A binder for a surface made largely of beta strands has a chemical puzzle to solve: it must cover exposed hydrophobic side chains while accommodating the charged and polar groups scattered among them. The surface here belongs to a DUF6265 domain-containing protein from Flavobacterium.

The target sequence, which may be one domain of that protein: MKLLAFLLVLMFFLGSCQNDTDGPNWLLGSWRNTTASMDAQEHWKKVDATVYEAESFILVQNDTVFHEHVDLVKTSKGWDYIVSVRGQNKEKPVSFSSTYIGKDSLVFENSKHDFPNRIVYKKIKADSLVATIFGTQNGKATSEIFPFKKIKP

The starting design, a 90-residue minibinder: PFFNYLFRLIVKGDPIALDAARLYSRLRRVVEPPEEIEKYRELLEEVDERMEELMNKPEITQEELKERREFLEEVAKSSDNPEVRNVLKN

A model of the two together, with the target as the first chain:
């Protein structure tokens, strides 16, 4: 009993050792929002300590039609979320600066945009997150919600 | 998530946006070898330009979606390539 209690305490201490606090590692992996007509996916990978990348895809009847690319890049002030449309045209990236980086939520903003001007990622569970975009359209506050479930590897 | 207006219409299930997206992607995929791309260069440039114009709009009307779907259908229908024409079938 005392040896088992000691091992359990040691396991808790080891589990509390910091892992990687420099970037949002809970985003890593493949995420999916599927309907009968459409399959939307978002795939995050770590390039290095200062760069994460995502590819977001829309599949319609198994055809890949469009995708967006994100670079998440560490700066002296936080992280920049840099989005561009890939594959079908010339890209003109749009950059959003982090205003909050927490263990279960991320907020990125660009005051020069009407819509979107704010992006929120919120971890719900280990296998689910919600991405929400906010902004102003015709003077009206507007938001759009993208719920995602993790795809098993 | 998706920032582009057209992509958000597709994710929300707009049927005209879904059709246009599917037709465009399938048209682009019919030409696999580099020499096929060169053969259809002018047509593909026009198709890409018209879709890029739509994708760059901050808002898109149903009439604009319908016009682009009809354009893509006409491109496919008028082709002398059976695989291009087959894009109109599911």

All the structures and binding outcomes here are computed predictions, not measured results. Each variant is made from, and compared with, the current lead, meaning the best design so far.

## Met55 to Val

Can a shorter side chain replace Met55, which reaches from the binder's third helix to the target's Phe66? With Val, the variant ranks lower. Val55 makes no steady target contact, probably because it cannot span the gap.

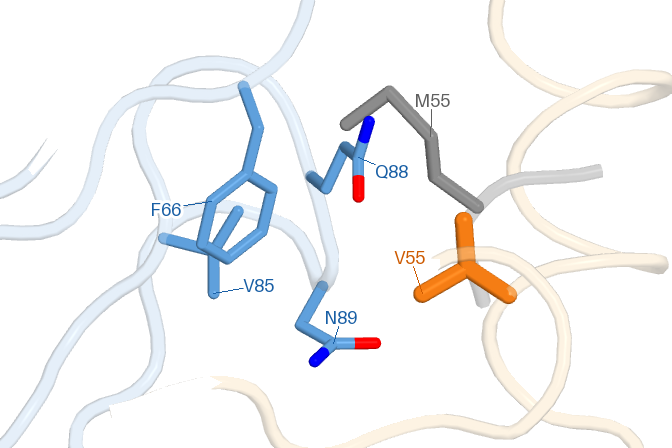
Met55 to Val, with the old side chain in gray, the new one in orange, and the target's Phe66, Val85, Gln88 and Asn89 in blue. The close-ups each come from a single predicted structure, whose polar contacts are dashed; the text follows the consensus of the predictions, so the two can differ.

## Phe2 to Glu

Phe2, in the binder's N-terminal loop, nestles among the target's Ala40, Ser56, Phe57, Ile58, Glu68 and Phe146. What happens when it becomes Glu? The mutation is computed to be strongly unfavorable, and the binder can no longer be placed reliably. A carboxylate likely fares badly among hydrophobic groups and beside the acidic Glu68.

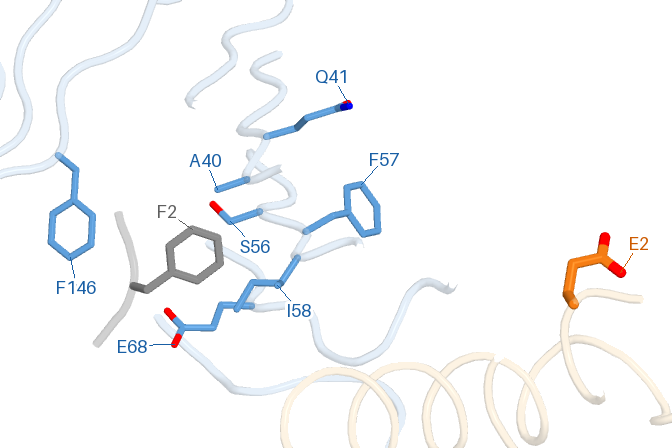
Phe2 to Glu, overlaid on the earlier pose near the target's Phe57, Ile58, Glu68 and Phe146.

## Pro1 to Asp

How does Asp do in place of the binder's Pro1, which rests against the target's Tyr121, Ala131 and Phe146? This variant is far inferior by the score. No dependable binding arrangement emerges, plausibly because a charged side chain must shed water to occupy this mostly nonpolar spot.

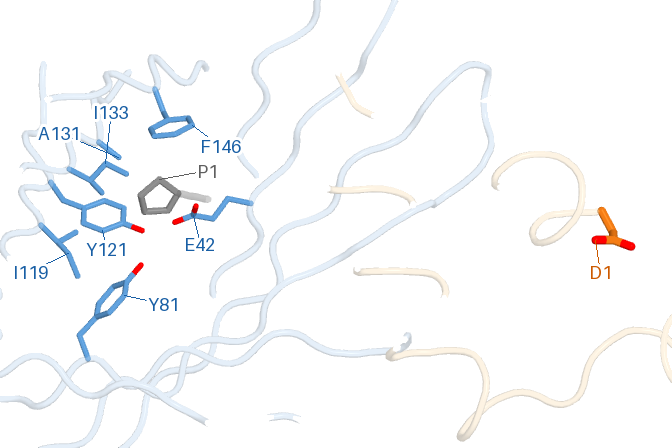
Pro1 to Asp, overlaid on the earlier pose near the target's Tyr121, Ala131 and Phe146.

## Phe7 to Tyr and Met55 to Val

In the binder's first helix, Phe7 contacts the target's Ile58, Phe66, Glu68 and Val85. What if it becomes Tyr while Met55, another partner of Phe66, becomes Val? The result is a poorer predicted binder. The pose shifts, Tyr7 retains only Phe66, and Val55 has no lasting contact. This pairing alone cannot separate the two effects.

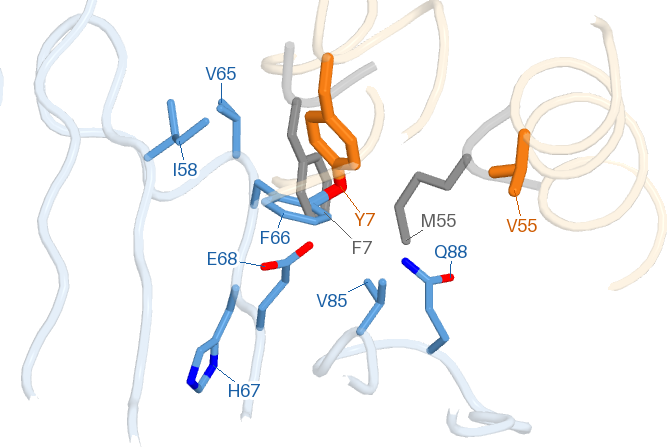
Phe7 to Tyr and Met55 to Val, with the target's Ile58, Phe66, Glu68 and Val85.

## Phe7 to Tyr

What does Phe7 to Tyr do by itself, adding just a hydroxyl to the ring that meets the target's Ile58, Phe66, Glu68 and Val85? It too ranks lower. Tyr7 again keeps only Phe66, which loses its contacts with the binder's Ile10 and Ala21. The hydroxyl may be hard to fit into this cluster.

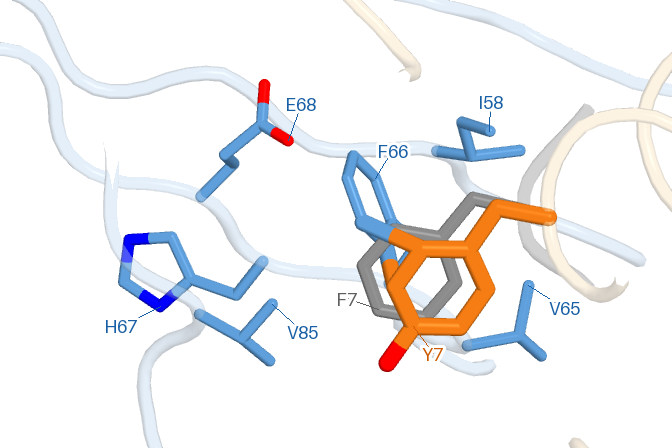
Phe7 to Tyr, beside the target's Ile58, Phe66, Glu68 and Val85.

## Leu18 to Met and Arg28 to Leu

On the binder's second helix, Leu18 lies against the target's Val60, and Arg28 grazes its Gln88. How do Met18 and Leu28 compare? They are computed to be very unfavorable together, leaving the binding geometry uncertain. A more flexible side chain at 18 or the lost charge at 28 could be responsible, but neither is tested alone.

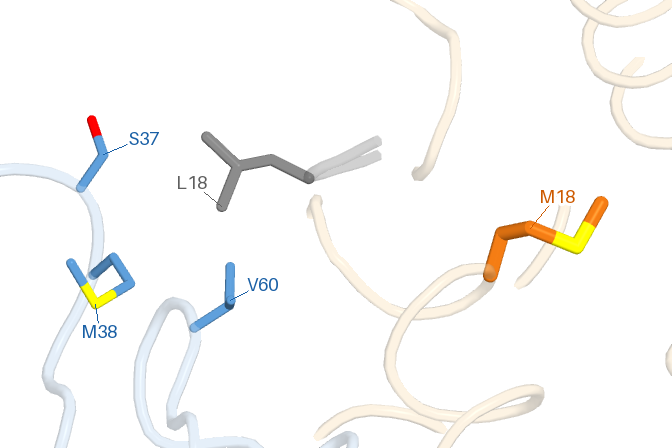
Leu18 to Met, overlaid on the earlier pose near the target's Ser37, Met38 and Val60.

## Asp48 to His

Asp48, on the binder's third helix, lightly brushes the target's Gln88. Does changing it to His matter? The variant ranks far lower, and no trustworthy complex is predicted. So faint a contact does not explain so large a loss.

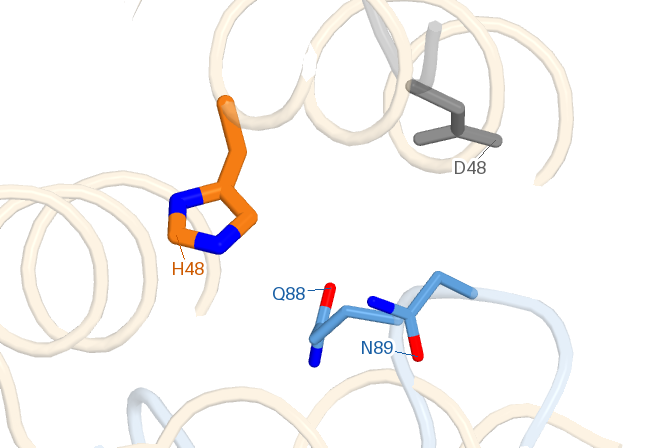
Asp48 to His, overlaid on the earlier pose near the target's Gln88 and Asn89.

## Glu52 to Asp and Met55 to Phe

The binder's Glu52 touches the target's Asn89, while Met55 touches its Phe66. What comes of a shorter Asp52 and an aromatic Phe55? The pair is inferior by the score. Both new residues contact Asn89, and position 55 lets go of Phe66. That loss echoes Val55 and may contribute, though Asp52 could share the blame.

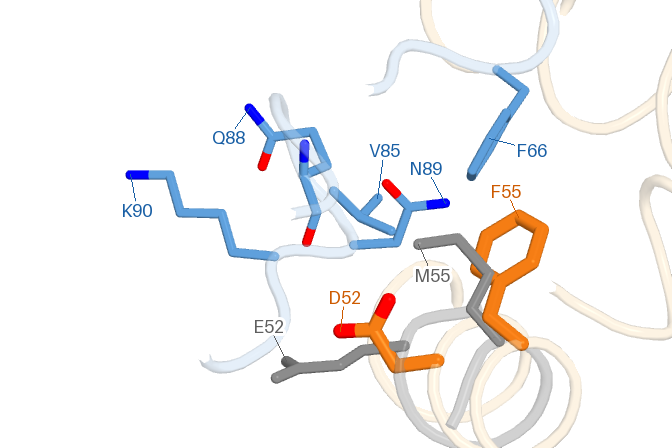
Glu52 to Asp and Met55 to Phe, with the target's Phe66, Gln88 and Asn89.

## Arg8 to Lys and Ser25 to Met

The binder's Arg8 forms a salt bridge with the target's Glu144 and lies against its Phe115 and Phe146. Binder Ser25 hydrogen-bonds to the target's Thr64 backbone and touches Val65. Can Lys8 and Met25 take over? The variant is a much poorer predicted binder, with no reliable placement. Lys lacks arginine's flat guanidinium group and Met lacks serine's hydroxyl, so either could disrupt a polar anchor.

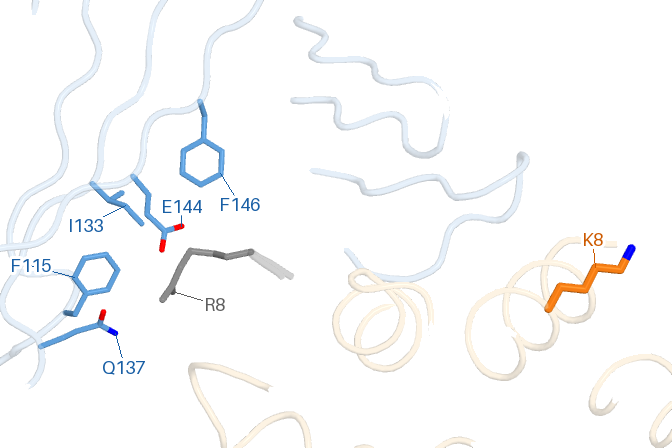
Arg8 to Lys, overlaid on the earlier pose near the target's Phe115, Glu144 and Phe146.

## Ala21 to Thr

Ala21 faces the target's Val65 and Phe66 from the binder's second helix. How does the larger Thr fare? It is computed to be unfavorable. Thr21 keeps both neighbors, so the contacts offer no clear explanation. Threonine's weaker preference for helices is one possibility.

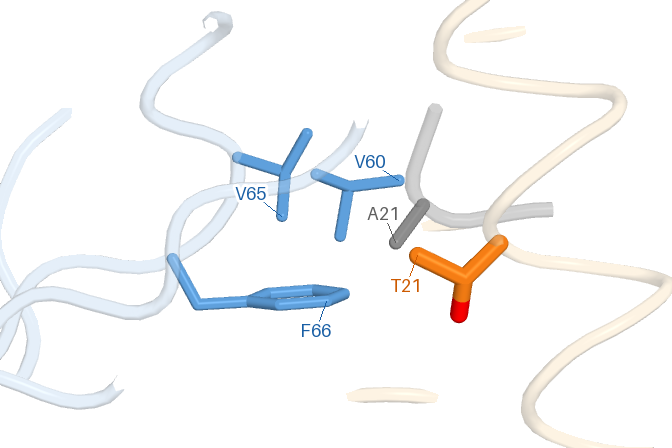
Ala21 to Thr, beside the target's Val60, Val65 and Phe66.

## Arg8 to Tyr

Would Tyr suit the place where the binder's Arg8 meets the target's Phe115, Glu144 and Phe146? The variant ranks lower. Tyr8 touches the target's Phe115, Thr142 and Glu144 and hydrogen-bonds to Gln137, but the salt bridge and the Phe146 contact disappear. The new interactions apparently do not repay those losses.

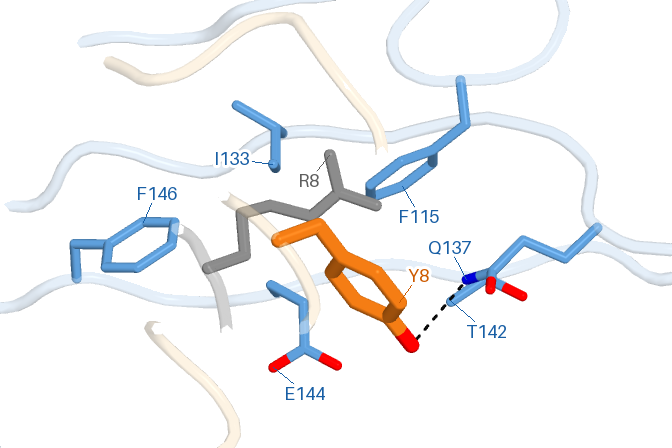
Arg8 to Tyr, with the target's Phe115, Gln137, Thr142 and Glu144.

## Phe2 to Ile

What if the binder's Phe2, whose target neighbors include Phe57, Ile58 and Phe146, becomes the branched, hydrophobic Ile? This is a poorer predicted binder. Ile2 makes only a backbone hydrogen bond to the target's Glu68, and the adjacent binder Phe3 loses the target's Tyr81, Phe96 and Ile119. Hydrophobicity alone seems insufficient to seat this loop.

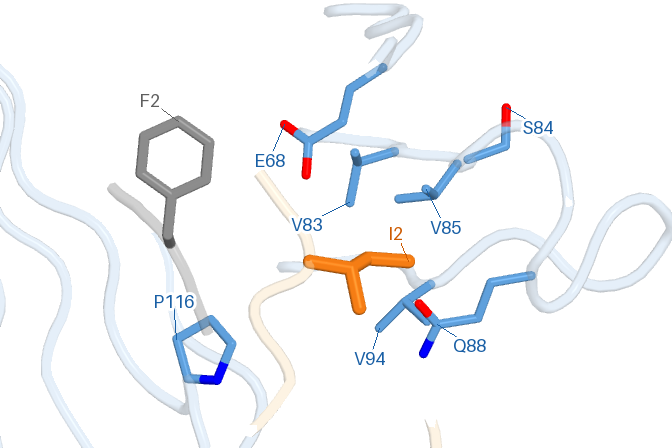
Phe2 to Ile, with the old binder overlaid on the new pose near the target's Glu68, Val83 and Val85.

## Phe2 to His

How does His, with its smaller, polar ring, do where the binder's Phe2 meets the target's Ile58, Glu68, Phe146 and their neighbors? It is superior by the score, and this variant becomes the current lead. His2 keeps the target's Ser56, Phe57, Ile58 and Phe146 and adds a hydrogen bond to Glu68. It likely preserves the flat shape that Glu and Ile lack while giving the nearby acid a partner.

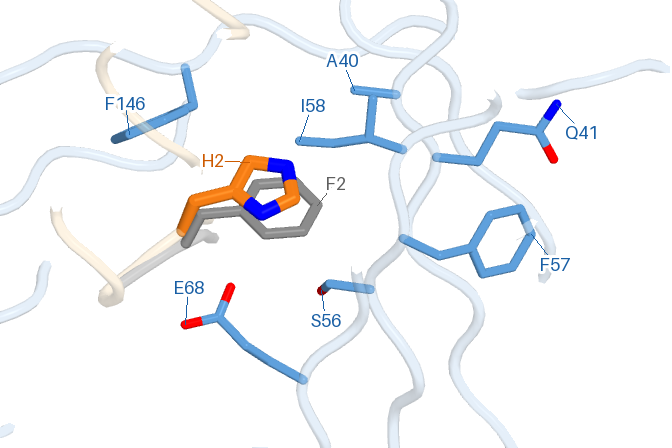
Phe2 to His, among the target's Ser56, Phe57, Ile58, Glu68 and Phe146.

## Ile10 to Val and Ala20 to Val

In the current lead, Ile10 contacts the target's Ile58 and Phe66 and makes a backbone hydrogen bond to Ser37, while binder Ala20 has no steady target partner. What if both become Val? The variant ranks higher, so both mutations join His2 in the current lead.

Val10 only skims the target, and Val20 still makes no stable contact. The pose shifts, however: His2 moves to the target's Val83, Phe96 and Pro116, with a backbone hydrogen bond to Glu68, while binder Phe3 settles against the target's Ile58, Phe66 and Phe146. The two rings roughly trade sites. This reseating may underlie the gain, which cannot be assigned to either mutation alone.

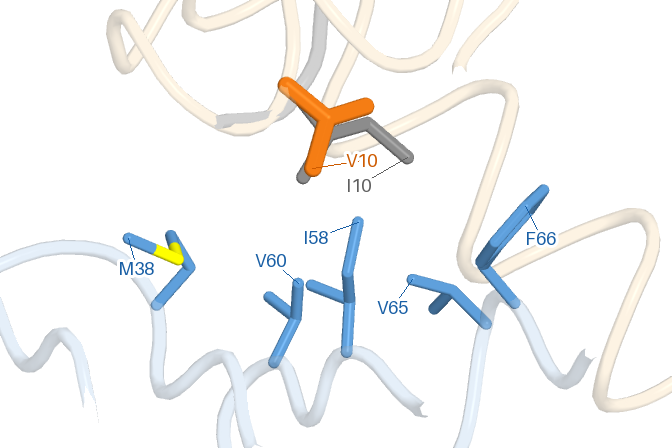
Ile10 to Val, with the target's Met38, Ile58, Val60, Val65 and Phe66.

## Pro1 to Asn and Gly13 to Asn

The binder's Pro1 still sits against the target's Tyr121, Ala131 and Phe146, and its loop residue Gly13 just reaches the target's Ser37. What does Asn at both positions do? The change is computed to be strongly unfavorable. The binder adopts a different pose, with Asn1 hydrogen-bonding to the target's Glu91 and Asn13 to Ser37. Losing proline's nonpolar contacts is a plausible cause, given the Asp1 result, though Asn13 may also matter.

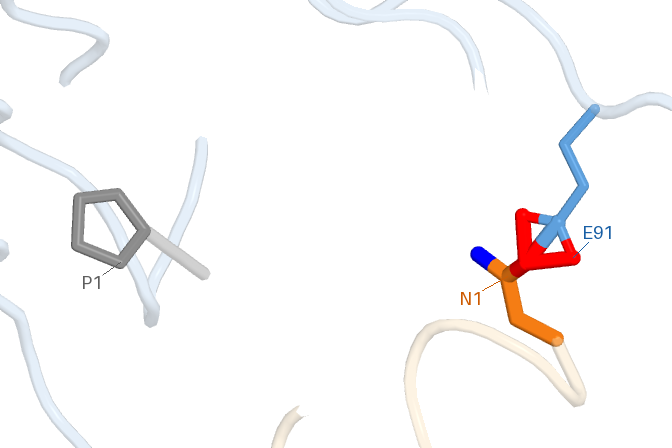
Pro1 to Asn, with the old binder overlaid on the new pose near the target's Glu91.

## His2 to Leu

Now that the binder's His2 faces the target's Val83, Phe96 and Pro116, is Leu a match for them? The variant is inferior by the score. Leu2 keeps these partners and the backbone bond to Glu68, adding Val85 and Val94. Elsewhere, the binder's Pro1, Phe7 and Val11 lose the target's Tyr121, Ile58 and Met38, respectively. A branched side chain may fit locally at the expense of the wider interface.

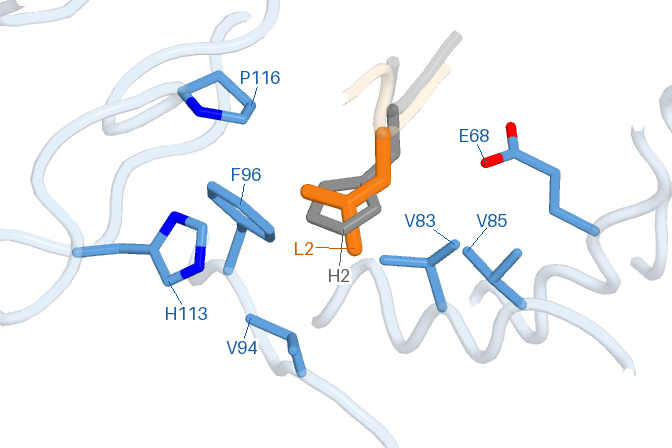
His2 to Leu, among the target's Val83, Val85, Val94, Phe96 and Pro116.

## Pro58 to Gln and Glu59 to Leu

In the loop after the binder's third helix, Pro58 makes a backbone hydrogen bond to the target's Gln137, while Glu59 touches that residue and hydrogen-bonds to the target's Asn138. How do Gln58 and Leu59 perform? The variant ranks far lower. Both make only glancing contacts, the pose shifts, and binder Pro1 leaves the target's Tyr121 and Ala131. Proline's rigidity, glutamate's hydrogen bonding, or both may help position the binder.

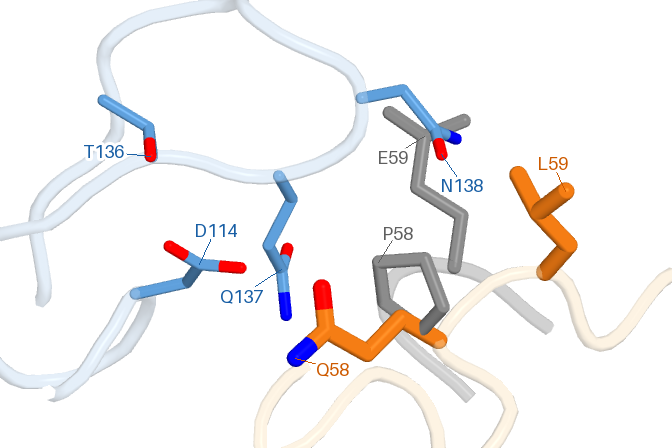
Pro58 to Gln and Glu59 to Leu, with the target's Asp114, Gln137 and Asn138.

## His2 to Phe

What happens if the binder's His2, beside the target's Val83, Phe96 and Pro116, returns to Phe? The ranking is essentially unchanged, and the current lead keeps His. Phe2 holds the same partners and the backbone bond to Glu68, adding the target's Val94 and His113. Either flat ring seems to serve here, suggesting that histidine's earlier advantage depends on its surroundings.

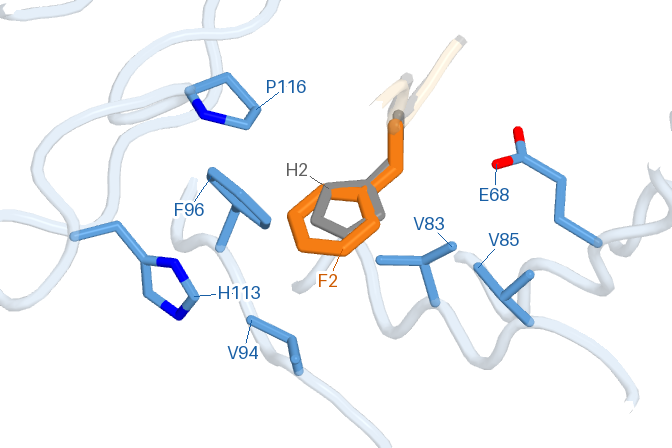
His2 to Phe, among the target's Val83, Val94, Phe96, His113 and Pro116.

## What the predictions favor

The best design overall carries Phe2 to His, Ile10 to Val and Ala20 to Val. It ranks far higher than the start, and its interface is predicted with confidence.

Its sequence: PHFNYLFRLVVKGDPIALDVARLYSRLRRVVEPPEEIEKYRELLEEVDERMEELMNKPEITQEELKERREFLEEVAKSSDNPEVRNVLKN

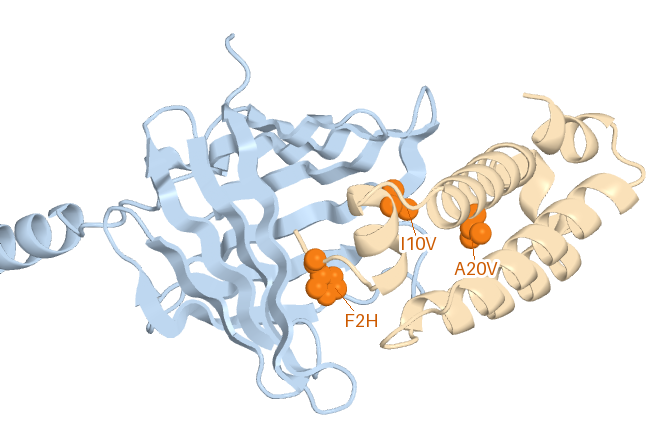
The final complex, with the target in pale blue, the binder in pale orange, and side chains that differ from the start as orange spheres.

The predictions favor a binder whose N-terminus fits closely against the target's hydrophobic strands. That means Pro1 against the target's Tyr121, Ala131 and Phe146, and a flat ring, His or Phe, at position 2. The binder's Phe3, Phe7 and Val11 together cover the target's Met38, Ile58, Val65, Phe66 and Phe146, while Leu18 and a small Ala21 meet its Val60 and Val65. Val10 and Val20 are favored as a pair, despite little direct contact.

Polar groups complete the modelled interface. The binder's Arg8 and Lys12 pair with the target's Glu144, and Arg22 and Arg29 with its Asp63. The binder's Ser25, Pro58 and Glu59 supply hydrogen bonds to the target's Thr64, Gln137 and Asn138, respectively.

In the binder, the predictions discourage acids at positions 1 and 2, Ile or Leu at 2, Tyr at 7 or 8, Thr at 21, His at 48 and Val at 55. They also caution against chasing extra contacts for one side chain when the rest of the interface loses its own.